# Side-chain swaps in a minibinder against an AraC-type DNA-binding protein

The binder covers a mostly helical surface of its target, an AraC-type DNA-binding protein from Alphaproteobacteria. One patch mixes aromatic and charged side chains, while its neighbor is largely hydrophobic. The binder, 67 residues long, lays one helix along each.

Target sequence: MLRPGDLGAEPWAAAGLRLLHLEADFAGPGGTAILSRLIEIVVIQAARRSVRVPGGRPAGFLAALTDPALSRALAAIHGAPERDWRVVDLARLAALSRAGFARRFAETVGATPIDYLTDWRLAKARALLSDTALSMDDIAERCGYRSVPSFTRRFKARFGKGPGAFRRSRPGA

Starting binder: MKEEKEKLKKEIEKTFEQAMVMREYMKIKEEEEEEKGGDDDKIFSLMIYLIILIFKLAILYIKYILL

Folding the sequences together gives this model.
């Protein structure tokens, strides 16, 4: 519950906060099961909000998280974004045909699988530039780029400035 | 016991990294939506996922301390 206006419904946000406090106090053998239930509550409430939008079916990123096929592809991208993922590889993890996966991912997530991966890699690069002193070589490698020049070009094309300039504009001083 | 604590430490580090990347991904999408006069439902969905990652981190950290 970070922005009351954005969360709208007081009951489910308040319930989530209370469950978080109880889980923190009750850190026993059942902690993983309680986390799973908290996640289900949050996802169900978010899905109910999505259903109120014209169009009928749940859509958006939360729908992808509850879809077993799409969630496996998202987990792969999030867990190893540096890996050379192709659409066929992600479709295999989702147990869907390449065409079926690409269509379902784009309709649900709102971006193609490769566009999502690209933005996730660049988000990782921005986090590393802001939070670490890693070299440009290290950042490029951890984000799945073969070279600093290709990383720099992609980063500049997306954000309008190179990664070095980005780092200088973001220092915590 | 040492193996379990080290495995949990690695999971904490991985989950923390994913939360940090998710926060940056949200910033990128917020910037995009401001240019286009965008869709707040997309940003809301991403915020909920970030909250889930934070819950996961809290649980993992408590488990780590208790081992």
């Amino acid at each position: 519950m970070l922005r009351p206006g954005d969360l709208g419904a007081e009951p489910w946000a308040a319930a989530g906060l209370r469950l978080l406090h109880l889980e923190a106090d009750f850190a026993g053998p059942g902690g993983t099961a309680i986390l799973s239930r908290l996640i289900e509550i949050v996802v169900i409430q978010a899905a109910r909000r999505s259903v109120r939008v014209p169009g009928g079916r749940p859509a958006g990123f939360l729908a992808a998280l509850t879809d077993p096929a799409l969630s496996r592809a998202l987990a792969a991208i999030h867990g190893a974004p540096e890996r050379d993922w192709r659409v066929v590889d992600l479709a295999r993890l989702a147990a869907l045909s390449r065409a079926g996966f690409a269509r379902r991912f784009a309709e649900t997530v709102g971006a193609t699988p490769i566009d999502y991966l690209t933005d996730w890699r660049l988000a990782k690069a921005r986090a590393l530039l802001s939070d670490t002193a890693l070299s440009m070589d290290d950042i490029a490698e951890r984000c799945g780029y073969r070279s600093v020049p290709s990383f720099t070009r992609r980063f500049k094309a997306r954000f309008g400035k190179g990664p070095g300039a980005f780092r200088r504009s973001r220092p915590g001083a | 016991m040492k193996e379990e604590k080290e495995k949990l430490k690695k999971e904490i580090e991985k989950t923390f990294e994913q939360a940090m990347v998710m926060r940056e991904y949200m910033k990128i999408k917020e910037e995009e939506e401001e240019e286009k006069g965008g869709d707040d439902d997309k940003i809301f969905s991403l915020m909920i996922y970030l909250i889930i990652l934070i819950f996961k981190l809290a649980i993992l950290y408590i488990k780590y301390i208790l081992l």

All structures and effects here come from prediction, and no binding was measured. Swaps are always in the binder, and each mutant is compared with the current lead, initially the starting design.

Mutant 1. E17D/Y25F/I65K is predicted to leave stability about unchanged. The shorter D17 loses a salt bridge to target K124, F25 keeps the tyrosine's contacts with target Y116, D119, W120 and A123, and position 65 stays off the interface. The pose shifts, but neither the bridge nor the hydroxyl seems essential.

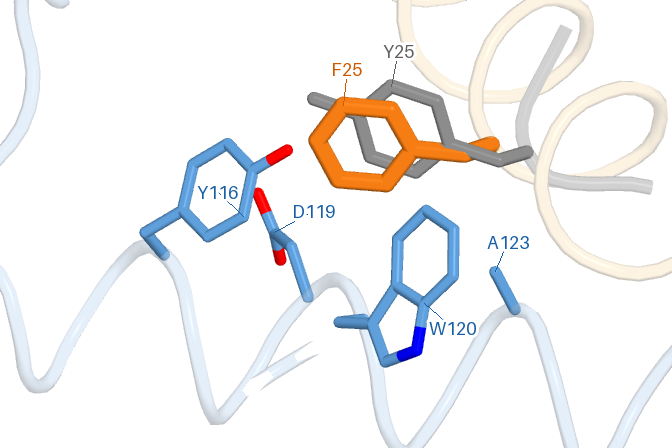
Y25F beside target Y116, D119, W120 and A123, with the old side chain gray, the new one orange and target residues blue. Throughout, dashed lines are the polar contacts of just the one model drawn; the discussion ignores those that don't recur across predictions.

Mutant 2. V21A/Y25I/M26I is expected to hurt badly. V21 sat against target W120, A123 and K124, next to Y25, while M26 made no lasting contact. Shrinking two neighboring side chains may leave this patch poorly covered, but no reliable pose emerges to confirm that.

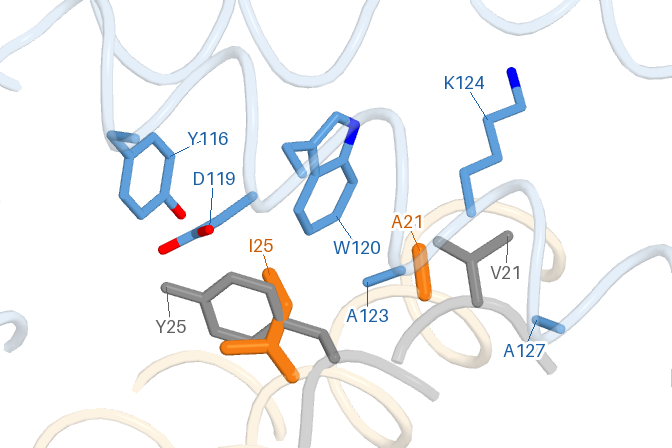
Y25I and V21A with target Y116, D119, W120, A123 and K124.

Mutant 3. With V21I/Y25F/F44R, little change is expected. In a shifted pose, I21 and F25 keep their predecessors' partners, so these conservative swaps appear tolerated. R44 gives up the phenylalanine's contact with target R49 and only grazes target S50.

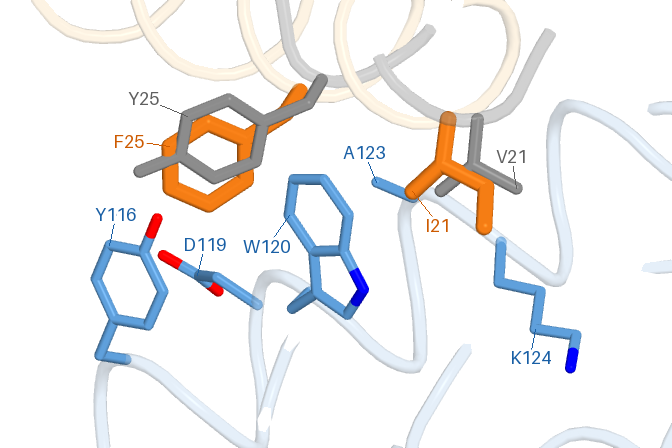
Y25F and V21I with target Y116, D119, W120, A123 and K124.

Mutant 4. I28G/I62L/K63R is predicted to destabilize the complex severely. I28 lay against target A123, R126 and F159, whereas G28 offers just a backbone hydrogen bond to target R158. As the pose shifts, L62 meets target A24 and R63 stays free. Glycine, which removes packing and tends to weaken helices, is the likeliest cause.

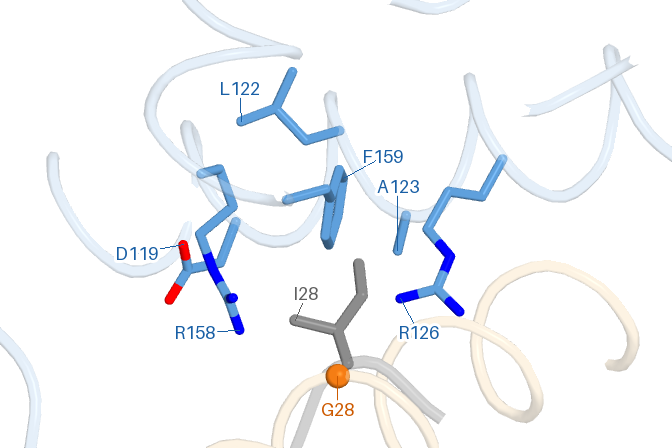
I28G among target A123, R126, R158 and F159.

Mutant 5. Y25V/K27H/L66E is expected to hurt. Of the tyrosine's partners, V25 retains only target W120, and in the shifted pose binder K29 loses its salt bridge to target D119. H27 relieves a like-charge pairing with target R170, and E66 stays off the interface. Valine is probably too small to replace a ring here.

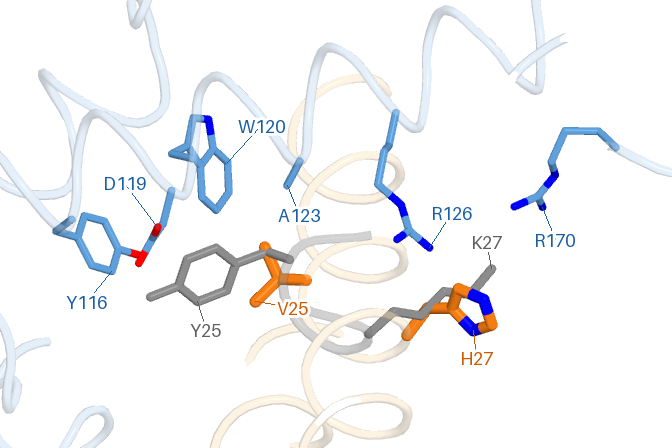
Y25V and K27H with target Y116, D119, W120, A123, R126 and R170.

Mutant 6. For E17A/E24K, the prediction is a strongly destabilized complex. E17 paired with target K124, and E24 with target R126 and R170. Lysine facing those arginines would plausibly be repelled, though the model finds no dependable pose to inspect.

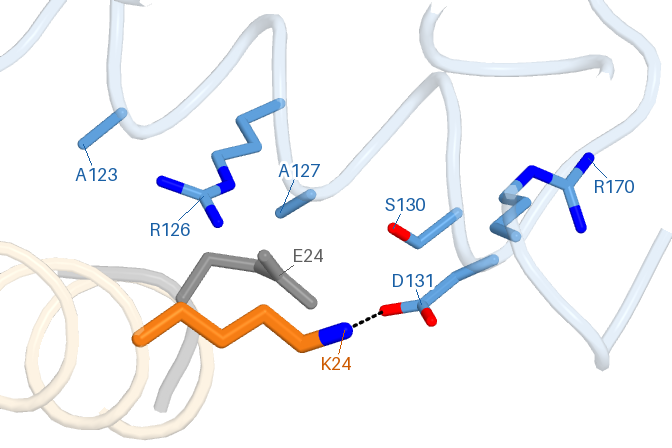
E24K near target A123, R126, A127 and R170.

Mutant 7. E17S/Y49I is predicted to destabilize the complex. S17 loses the bridge to target K124. Y49 rested on target F61, L65 and H78, but in the shifted pose I49 only brushes H78 and a few other target residues. Since mutant 1 tolerated losing the bridge, the missing ring is the stronger suspect.

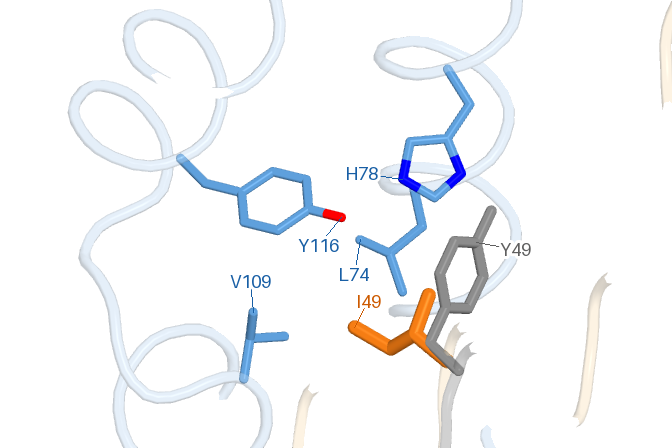
Y49I with target L74, H78, V109 and Y116, the old binder overlaid on the new pose.

Mutant 8. S45Y/I48M/Y49F is expected to hurt. F49 preserves the tyrosine's contacts, but Y45 trades target F61 for A46 and A59, and M48 keeps target V42 while losing L62. Poorer coverage of the target's F61 and L62 may be responsible, though no swap is isolated.

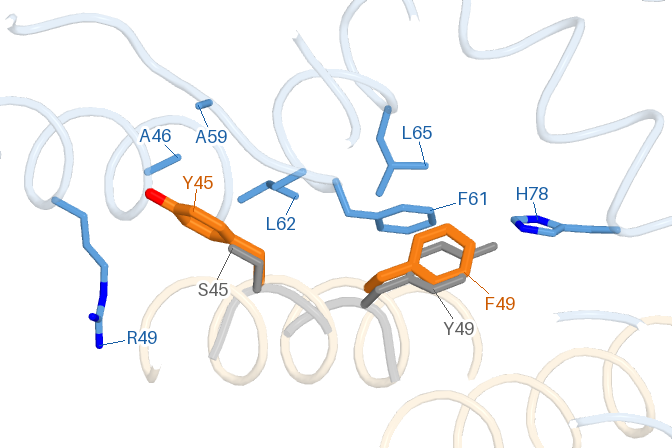
S45Y and Y49F with target A46, A59, F61, L62, L65 and H78.

Mutant 9. Q18S/M22Y is predicted to destabilize the complex. The pose shifts, and S18 drops the glutamine's faint contacts with target H78 and G79. Y22 keeps the methionine's contact with target W120 and adds F61, so the contacts do not readily explain the result.

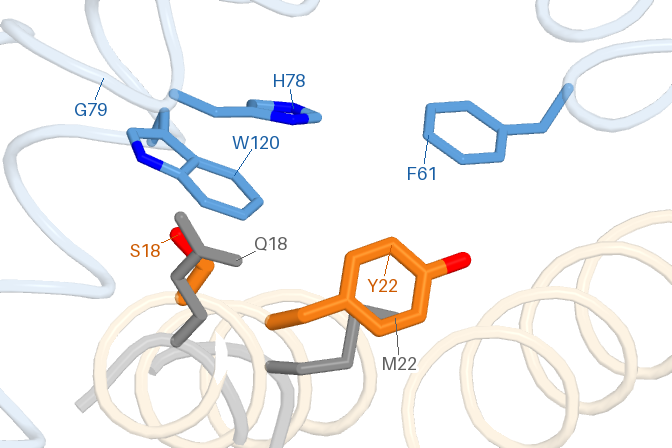
M22Y and Q18S with target F61, H78, G79 and W120.

Mutant 10. K42Y/K63L is expected to help. K42 only skimmed target V109 and G110, whereas Y42, in a shifted pose, lies against target F61. L63 lightly touches target I39, where the lysine had no partner. Both swaps bring less polar side chains to hydrophobic surface, which may explain the gain. This mutant becomes the current lead.

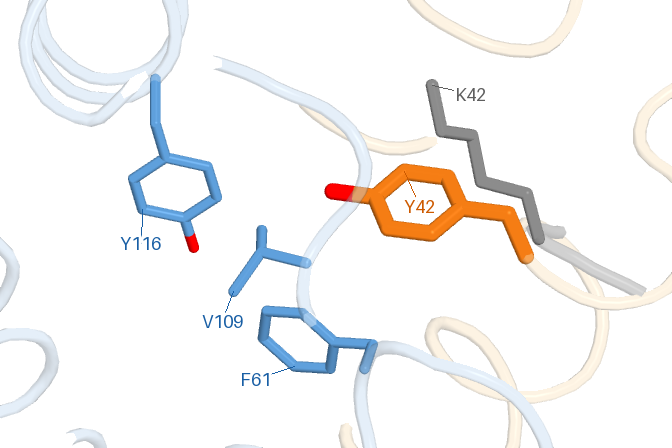
K42Y with target F61, V109 and Y116, the old binder overlaid on the new pose.

Mutant 11. V21I/K56L/Y61K is predicted to destabilize the complex greatly. The binder adopts a different pose, although I21 keeps the valine's partners and its own position 61 remains contact-free. K56 formed a hydrogen bond with target S36 and a salt bridge with target E40. Leucine can make neither, so a polar anchor may have been lost.

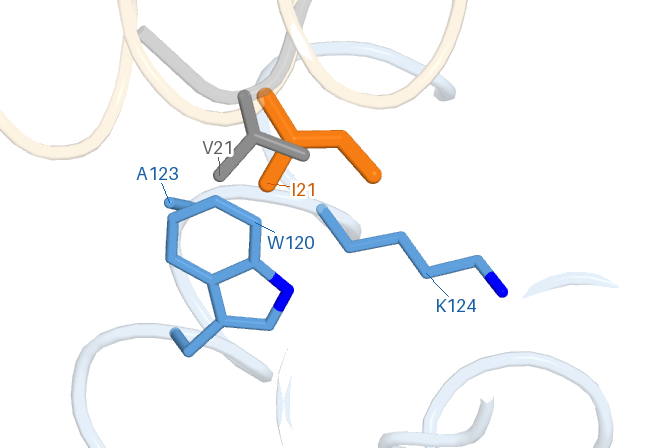
V21I with target W120, A123 and K124, the old binder overlaid on the new pose.

Mutant 12. V21I/I28M/S45E is predicted to stabilize the complex. I21 again keeps the same partners. The longer M28 adds target D119 and L122 to the isoleucine's A123, R126 and F159. S45 simply touched target F61 and L62, but E45 also reaches A59 and G60 and hydrogen-bonds to the backbone of G60, F61 and L62. A carboxylate suits exposed backbone amides, although the credit cannot be divided among the swaps. All three join the current lead.

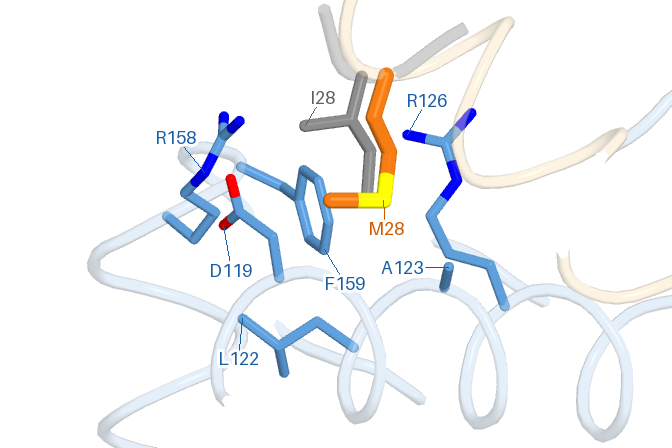
I28M among target D119, L122, A123, R126 and F159.

Mutant 13. Y25F/E32D is expected to make little difference. F25 again matches the tyrosine's contacts. D32 keeps the salt bridge to target R158 and avoids the glutamate's close approach to the like-charged target D119, with no evident benefit. The current lead stays.

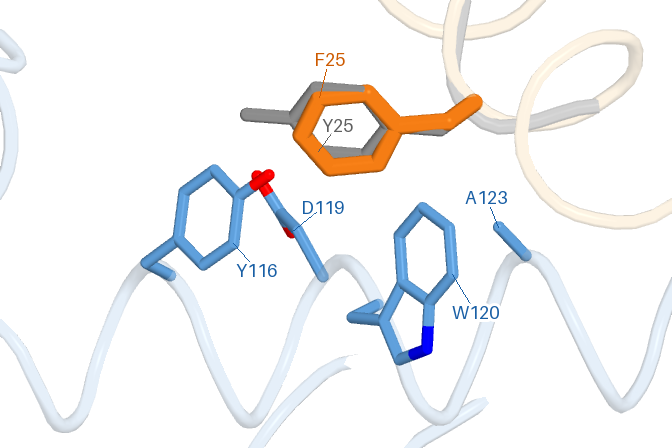
Y25F with target Y116, D119, W120 and A123.

Mutant 14. E24N/Y42K/I59Q is expected to hurt. N24 keeps the glutamate's packing but not its salt bridge to target R126, and K42 loses target F61. In the shifted pose, Q59 exchanges hydrophobic contact with target I39 for hydrogen bonds to target T32 and S36, while binder E11 lets go of S36. The new bonds apparently cannot offset the losses.

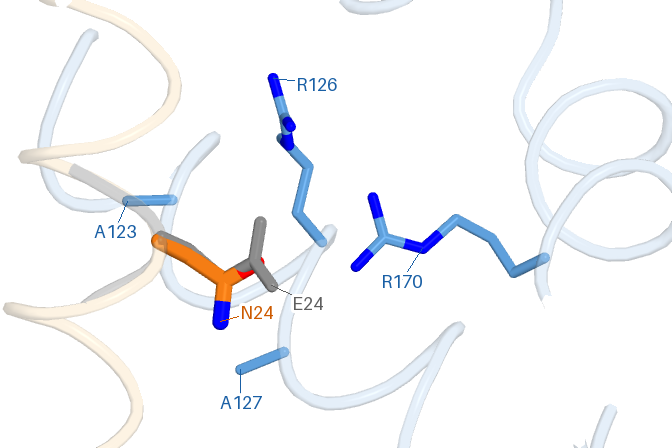
E24N with target A123, R126, A127 and R170, the old binder overlaid on the new pose.

Mutant 15. M1S/L8I is predicted to be roughly neutral and is not kept. Position 1 has no lasting partner, and position 8 just grazes target T32 either way, as befits the interface's edge. Binder E45 loses some packing against target F61 at no apparent cost.

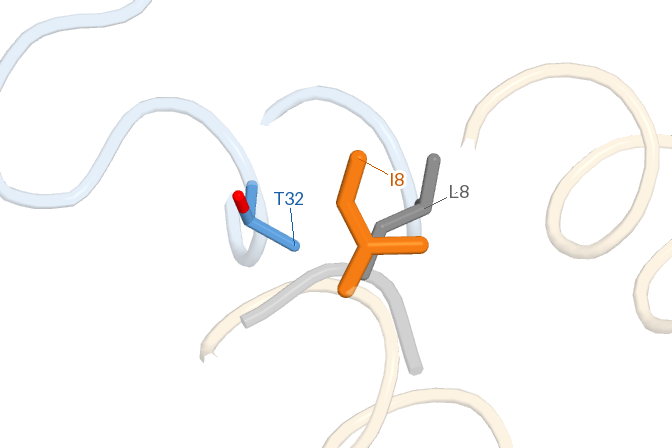
L8I beside target T32.

Mutant 16. Q18E/E32D/K56L is expected to hurt substantially. E18 still touches target H78, and D32 still pairs with target R158. L56, however, loses the lysine's links to target S36 and E40, and the binder takes a different pose, echoing mutant 11.

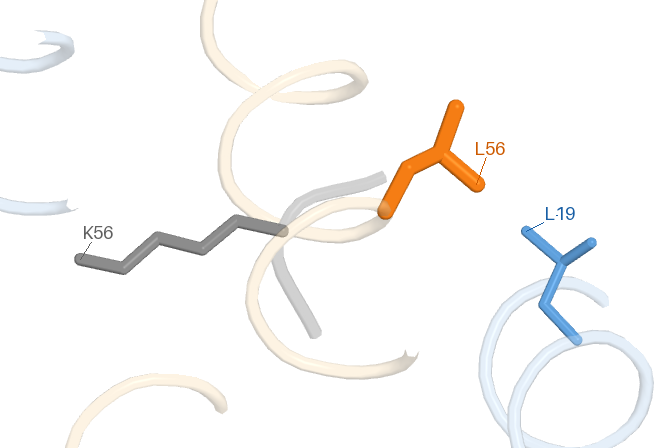
K56L with target L19, the old binder overlaid on the new pose.

Mutant 17. Y25F/E32D/K56L is predicted to destabilize the complex sharply. F25 and D32 hold their main contacts, while L56 has none. The pose shifts, binder Y42 leaves target F61, and binder Y61 meets target H21. Because Y25F/E32D was neutral in mutant 13, this comparison isolates K56L as the damaging swap.

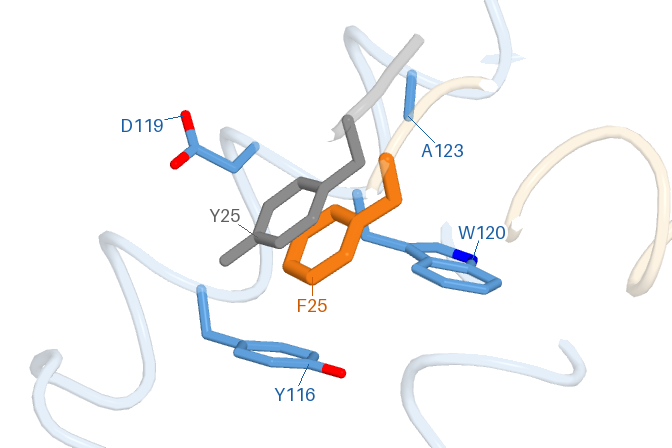
Y25F beside target Y116, D119, W120 and A123.

The best design is mutant 12, carrying V21I/I28M/K42Y/S45E/K63L. It has a confidently modelled interface and is predicted to form a far more stable complex than the starting binder.

Final binder: MKEEKEKLKKEIEKTFEQAMIMREYMKMKEEEEEEKGGDDDYIFELMIYLIILIFKLAILYILYILL

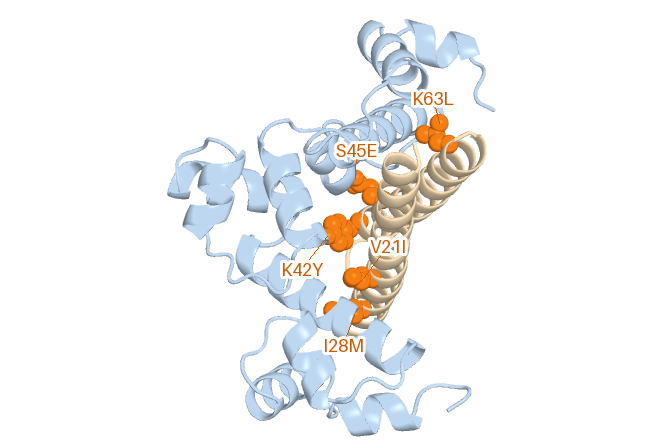
The final complex, with the target pale blue, the binder pale orange and side chains that differ from the start as orange spheres.

On the binder's first helix, the predictions favor valine or isoleucine at 21 and an aromatic ring at 25, both against target W120 and A123, plus a sizeable hydrophobic side chain such as methionine at 28, reaching target F159. They also favor acids at 24 and 32, facing target R126 and R158.

On the second helix, they favor lysine at 56 for target S36 and E40, the best-supported single preference. Aromatic rings at 42 and 49 suit target F61, glutamate at 45 suits the backbone around it, and hydrophobic residues at 48, 52, 55 and 59 cover the target's L62, V43 and I39. These preferences are less certain, resting on combined swaps or contacts alone.

The predictions argue against leucine at 56 and, more tentatively, against glycine at 28, non-aromatic replacements at 25 or 49, and removing or reversing the charge at 24.